Target, a Rho termination factor N-terminal domain-containing protein from Acetobacteraceae: MSHDKAPHTSSSLHDLARKATHSPKLLTKAEIIQLADHVLKGGEHASEFEKEVAKKARHNPEGLEENEIIALGKKTLSA

Starting nanobody, numbered sequentially along the chain: EVQLLESGGGLVQPGGSLRLSCAASGFTFSDADMSWVRQAPGKGPEWVSGIFAKSGKTYYARSVKGRFTISRDNSKNTLYLQMNSLRAEDTAVYYCARDLDDGSPVIGGYYYDYRGQGTLVTVSS

Predicted complex (target, then binder):
Amino acid sequence: MSHDKAPHTSSSLHDLARKATHSPKLLTKAEIIQLADHVLKGGEHASEFEKEVAKKARHNPEGLEENEIIALGKKTLSA
Amino acid sequence: EVQLLESGGGLVQPGGSLRLSCAASGFTFSDADMSWVRQAPGKGPEWVSGIFAKSGKTYYARSVKGRFTISRDNSKNTLYLQMNSLRAEDTAVYYCARDLDDGSPVIGGYYYDYRGQGTLVTVSS
């Protein structure tokens, strides 16, 4: 019963990550931060570039370049 | 054991410049991502600028981008903030901090390591 709703949380994050990869301009600040949180929690699996982008996003989501938003999306999808 | 000592603040007119310094000790400075954070009277802390240890890349709050420049000298264990075109709204106590953010939920505040007393910048005509 409870497990039927877990795909929504995972699907929501995956949908957001796909949006970041394909339509980075459409993400809100909160959506960017959600991806950044996920990437930072991934720890040792993120490259130095991916970690830096995620830290930047948590401080300054409006300052991210499109390629940086795409990188967050791609990293989230690779999990 | 970790110490961060800010200096270089003062009273300056609008349009003026100041250079802040932060002497760091008690940790491997060259490995640490560093930030400047400021706190204006009656307000909460506001992140200003950051610099990454590995890449050396810098990034800025929109309110200061183009006017402030963060830099570091790892040989002197020192972080800098060059502040140009100062405005009244830049008036605050400025703190340097290690950025310890690991993506965990924020509990009671920011994940910065504040150790110094800060340095006061007052921009007034």

All structures and binding outcomes here are computed, not measured.

## Variant 1: S55->T

Binder S55, in CDR2, hydrogen-bonds to target E52 through both backbone and side chain. The S55->T variant is predicted to perform worse than the starting design. Threonine keeps the side-chain bond and rests against E52 but loses the backbone bond, perhaps because its branched shape fits this turn poorly.

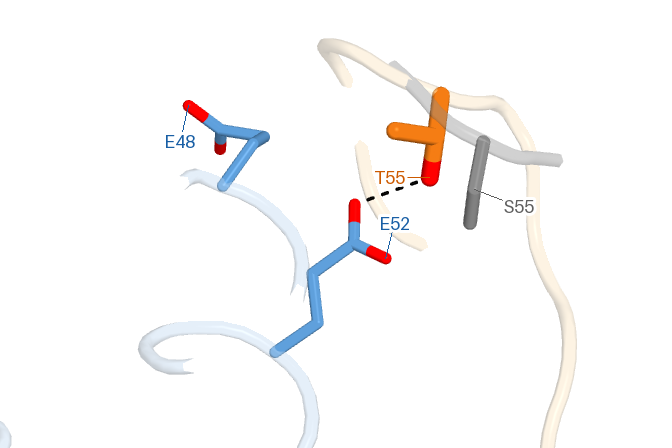
S55->T beside target E48 and E52, with the old side chain gray, the new one orange and target residues blue. Dashes in these pictures mark polar contacts in a single prediction; the discussion ignores those that don't recur across predictions.

## Variant 2: Y112->L

Binder Y112, in CDR3, lies against target H59 and hydrogen-bonds to it. Y112->L has a neutral influence on predicted binding and is not kept. Leucine retains the packing without the bond, while binder D99 gains a salt bridge to target K55, which may offset the loss.

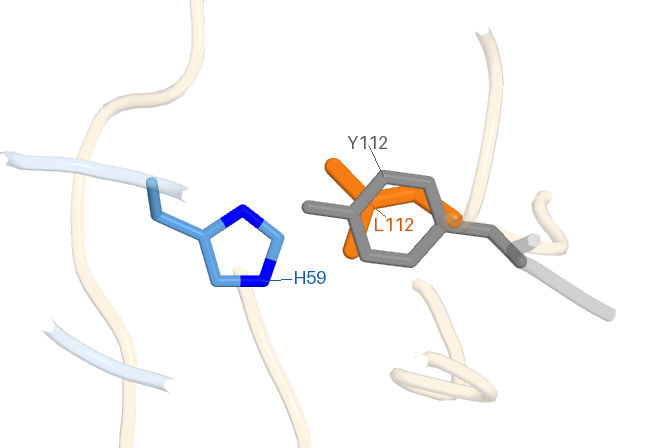
Y112->L beside target H59.

## Variant 3: D33->Y, F52->Y, S55->L, D101->Y

Binder D33 (CDR1) and D101 (CDR3) form salt bridges with target K55 and R58, respectively. In CDR2, F52 rests on target E52 and K55, and S55 bonds to E52. With these swaps present, the binder's hold is expected to loosen sharply. No reliable bound arrangement emerges. Trading polar contacts for bulk is a plausible cause, but no single swap can be blamed.

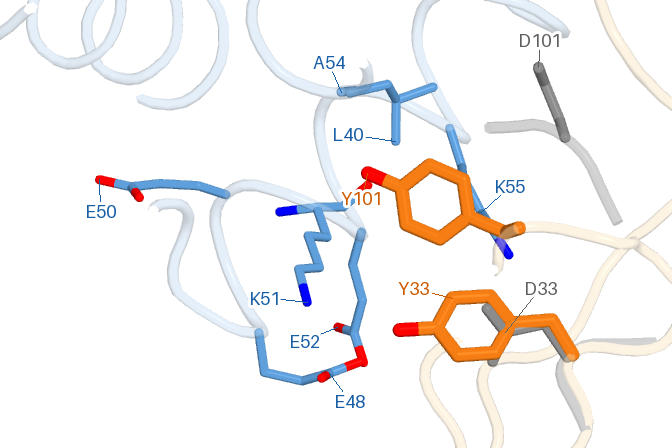
D101->Y and D33->Y laid onto the earlier design's pose, with target L40, E48, E50, K51, E52, A54 and K55.

## Variant 4: I107->V

Binder I107, in CDR3, makes no lasting contact with the target. For predicted binding, I107->V is inconsequential, and isoleucine stays. Valine makes no lasting contact either, so the missing methyl group probably has little to affect.

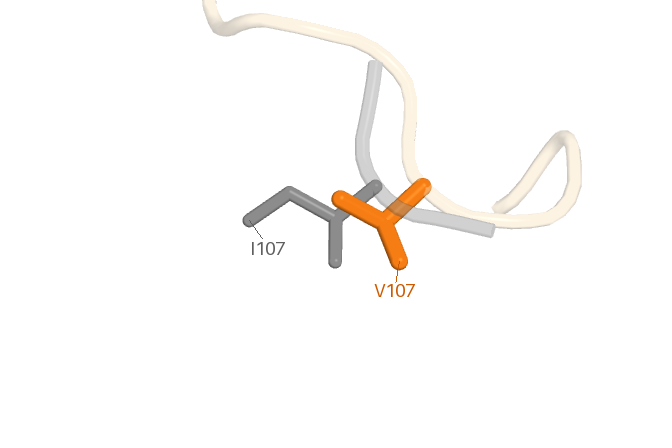
I107->V, with no target residue near enough to draw.

## Variant 5: F52->R

The ring of binder F52 sits against target E52 and K55. F52->R is worth a look because it severely impairs modelled binding. The binder can no longer be placed with confidence. Arginine could in principle pair with E52, but it probably loses the ring's packing and brings positive charge close to K55.

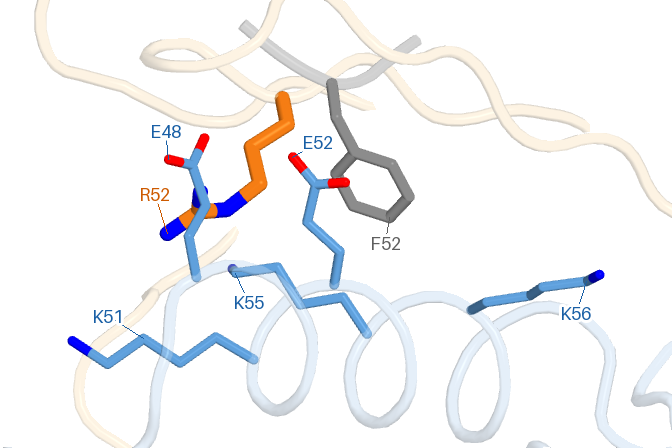
F52->R among target E48, K51, E52, K55 and K56.

## Variant 6: Y112->T

Binder Y112 still provides packing and a hydrogen bond at target H59. The Y112->T variant is predicted to perform better than the starting design and becomes the working design. Threonine only grazes H59, and binder D99 stops packing against target K55. These losses do not explain the gain, though the tyrosine appears dispensable.

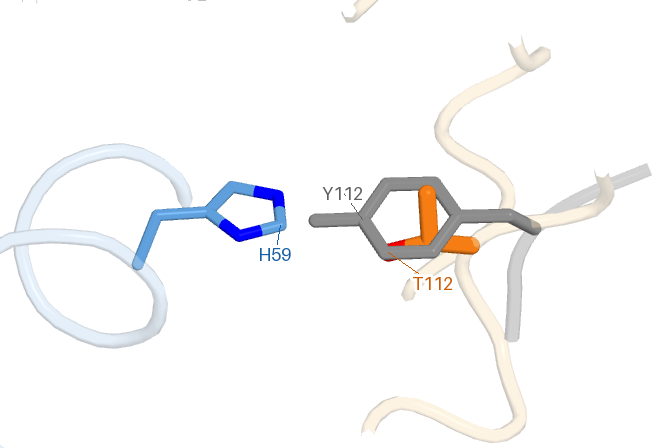
Y112->T beside target H59.

## Variant 7: D33->E, G103->Y

Binder D33 pairs with target K55, while G103 in CDR3 brushes target D37, L40, K41 and R58. Together the swaps disfavor predicted binding. E33 keeps the salt bridge and Y103 leans on target K41, but the binder shifts: its Y110 meets target L40, and its S104 loses a backbone hydrogen bond to target R58. The added bulk may displace an arrangement that fit better.

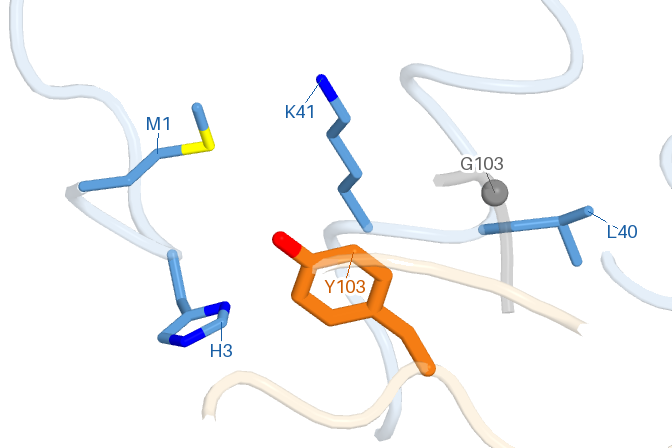
G103->Y with target M1, H3, L40 and K41, the old binder laid onto the new pose.

## Variant 8: K54->R, S55->T, K57->S, G109->E

In CDR2, binder K54 rests on target E48, S55 bonds to target E52, and K57 grazes E52. G109, in CDR3, has no regular partner. With these swaps, the binder's hold is expected to loosen. R54 still meets E48, while S57 and E109 make no lasting contact. The backbone bonds from binder position 55 to E52 and from S104 to target R58 disappear. S55->T, unfavorable alone, probably contributes.

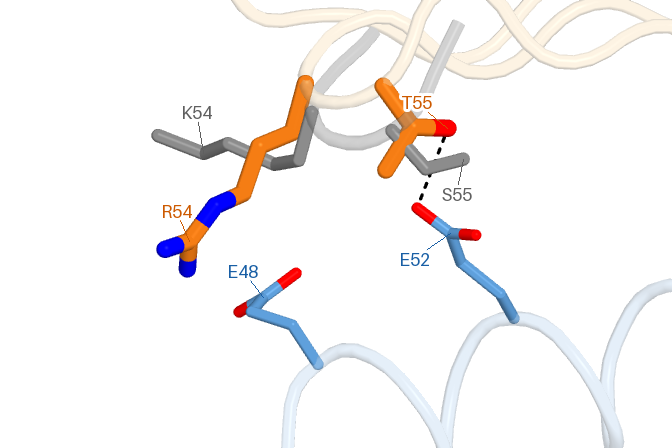
K54->R and S55->T beside target E48 and E52.

## Variant 9: G108->D

Binder G108, in CDR3, does not consistently touch the target. G108->D is inconsequential for computed binding and is not carried forward. The aspartate finds no partner, suggesting that its charge lies outside the interface.

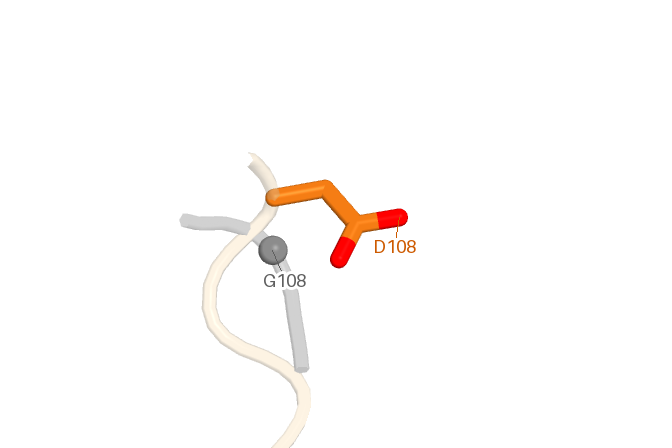
G108->D, with no target residue near enough to draw.

## Variant 10: S55->T, Y59->F, D101->S, G103->P

Binder S55 bonds to target E52, and Y59, also in CDR2, lies against target K56 and H59. In the working design, D101 only skims target L40 and K55, and G103 skims target D37, L40, K41 and R58. This combination impairs predicted binding.

F59 preserves the packing, T55 loses its backbone bond, and S101 and P103 are disengaged. The pose shifts, bringing binder Y110 against target L40, K55 and R58 and breaking the bond from binder S104 to R58. The new packing apparently fails to make up for the lost bonds.

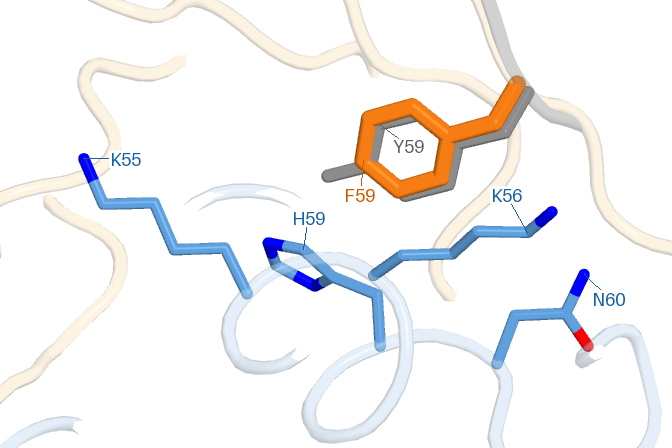
Y59->F beside target K55, K56, H59 and N60.

## Variant 11: F52->Y, D102->L

Binder F52 covers target E52 and K55, while D102 in CDR3 lightly touches target L40 and K41. The variant is predicted to perform far worse than the working design. There is no trustworthy pose to inspect. An added hydroxyl may be hard to accommodate at binder position 52, but the swaps are not separated here.

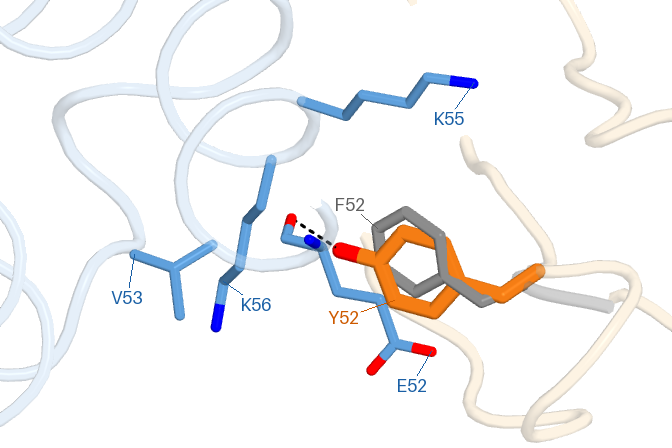
F52->Y among target E52, V53, K55 and K56.

## Variant 12: K54->R

Binder K54 lies against target E48. On its own, K54->R disfavors modelled binding. Arginine keeps both the positive charge and the packing on E48, so the contacts leave the decline unexplained.

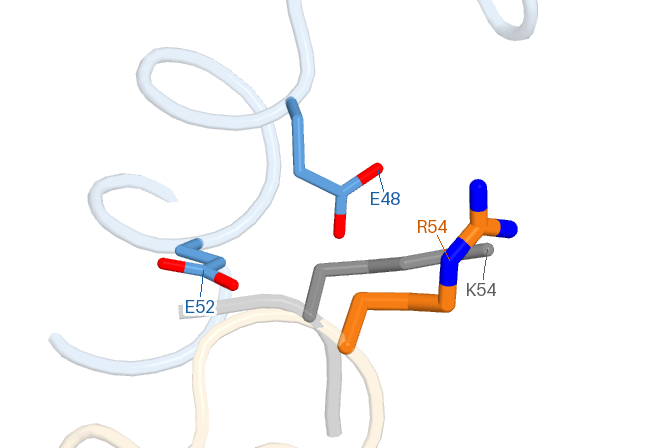
K54->R beside target E48 and E52.

## Variant 13: D33->T

Binder D33 forms a salt bridge with target K55. With D33->T present, the binder's hold is predicted to loosen greatly. The complex has no dependable arrangement, probably because neutral threonine cannot replace the charge pairing.

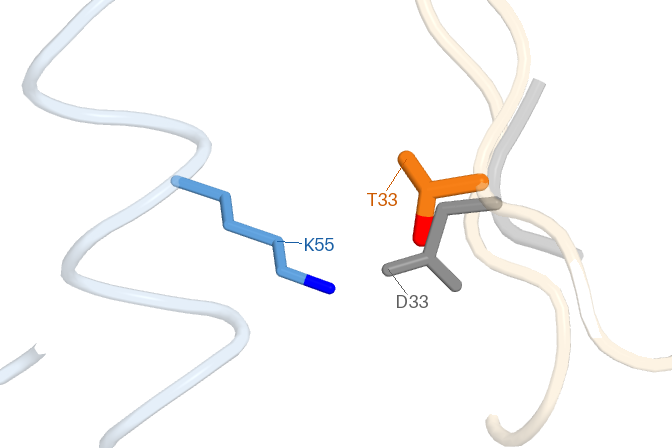
D33->T beside target K55.

## Variant 14: S55->H

Binder S55 holds target E52 through backbone and side chain. For predicted binding, S55->H is harmful. Histidine loses these hydrogen bonds and only brushes target E48 and E52, although binder K57 gains a salt bridge to E52. As with threonine, a larger residue seems to fit less well than serine.

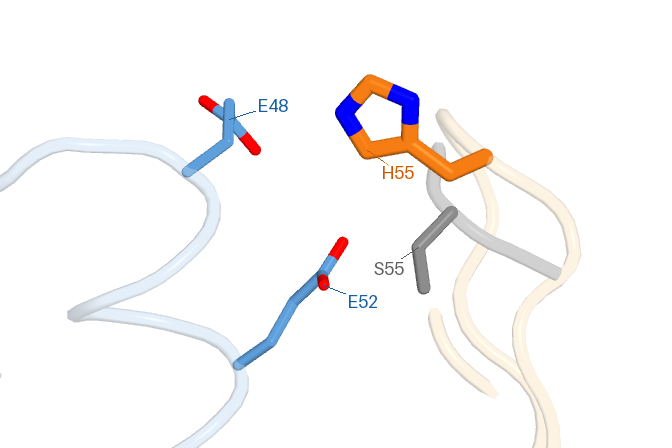
S55->H beside target E48 and E52.

## Variant 15: V106->T, Y110->L

Neither V106 nor Y110, both in the binder's CDR3, steadily contacts the target in the working design. The pair of swaps is worth a look because it improves predicted binding, and both join Y112->T in the working design. The new residues also lack steady contacts, but binder D102 gains a backbone hydrogen bond to target R58. The benefit may come indirectly, through the loop's shape.

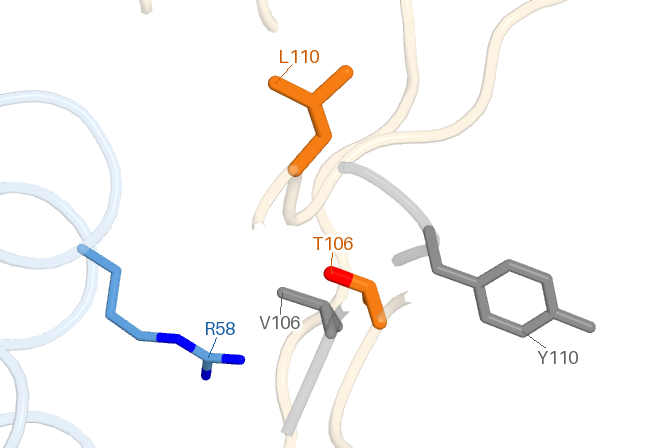
V106->T and Y110->L with target R58.

## Variant 16: D31->N, K57->R, L100->P, D102->L

Binder D31, in CDR1, has no regular target partner. K57 grazes target E52, L100 in CDR3 grazes target K55, and D102 makes its backbone bond to target R58. The variant is predicted to perform better than the working design and replaces it.

R57 forms a salt bridge with target E52 and lies against target F49, a pairing suited to arginine's flat, charged tip. P100 makes a backbone hydrogen bond to K55, and proline may also stiffen the loop. L102 rests on target K51, plausibly along its hydrocarbon stem, while N31 remains unengaged. Binder Y111 now meets target L40 and K55, and binder S104 loses its bond to R58.

No swap can take sole credit. Since D102->L is tolerated here, F52->Y is the likelier problem in variant 11, although the backgrounds differ.

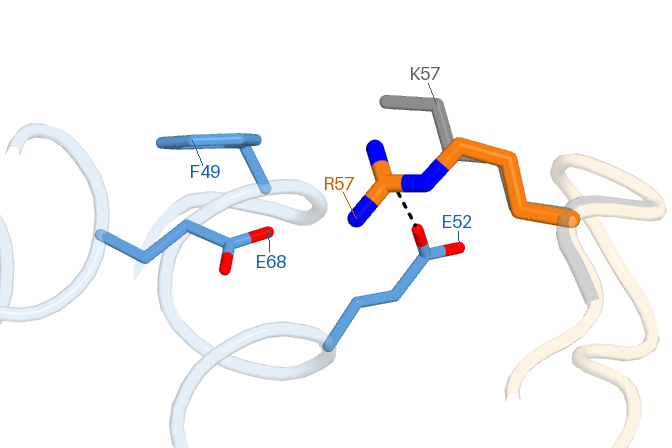
K57->R beside target F49, E52 and E68.

## Variant 17: D33->Q

Binder D33 retains its salt bridge to target K55 in the new working design. D33->Q strongly disfavors predicted binding. Glutamine still touches K55 but cannot pair with its charge, supporting the inference that this position needs an acid.

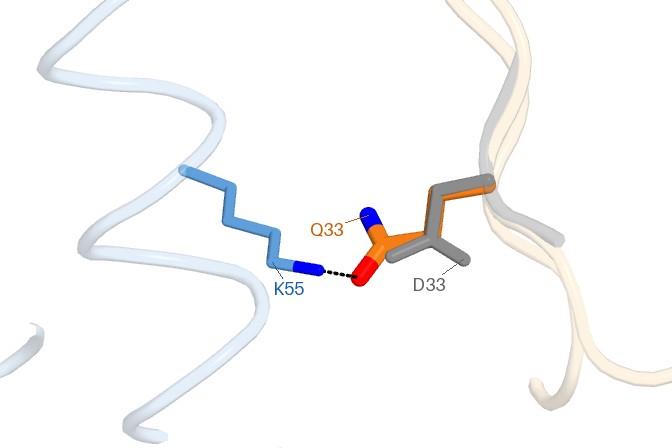
D33->Q beside target K55.

## Final design

The best design overall is variant 16: EVQLLESGGGLVQPGGSLRLSCAASGFTFSNADMSWVRQAPGKGPEWVSGIFAKSGRTYYARSVKGRFTISRDNSKNTLYLQMNSLRAEDTAVYYCARDPDLGSPTIGGLYTDYRGQGTLVTVSS

It carries D31->N, K57->R, L100->P, D102->L, V106->T, Y110->L and Y112->T. Its predicted binding is far better than the starting nanobody's, with moderate confidence in the modelled interface.

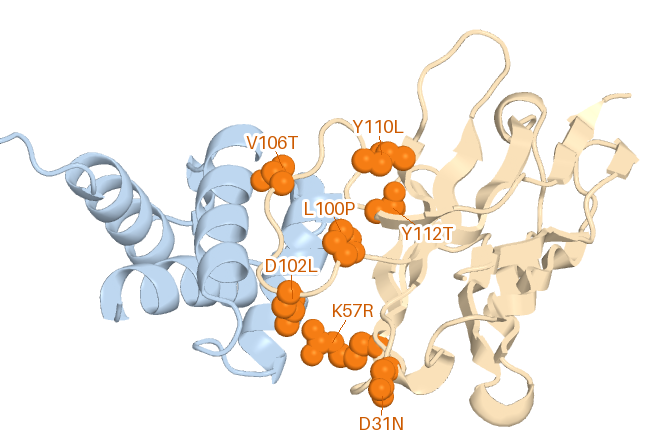
The final complex, with the target pale blue, the binder pale orange and side chains that differ from the start as orange spheres.

## What this target wants

The predictions favor a binder organized around target E52, K55 and H59. K55 is best served by aspartate at binder position 33, with phenylalanine at 52 lying across it and E52. For E52, they favor a small hydrogen-bonding serine at binder position 55. Arginine at 57, introduced alongside other swaps, adds a salt bridge there and reaches target F49.

Binder aromatics W47, Y59 and Y111 surround target H59, while framework Y60 and R62 meet target N60 and E62, although none of these binder residues is varied alone. In CDR3, the predictions favor threonine at 112 and, as groups, T106 with L110 and the set containing P100 and L102. Residues with little direct contact can therefore matter, even though the swaps at 107 and 108 are neutral.

The predictions argue most strongly against removing the charge at binder position 33 or replacing F52. They also discourage enlarging S55 and even the conservative K54->R.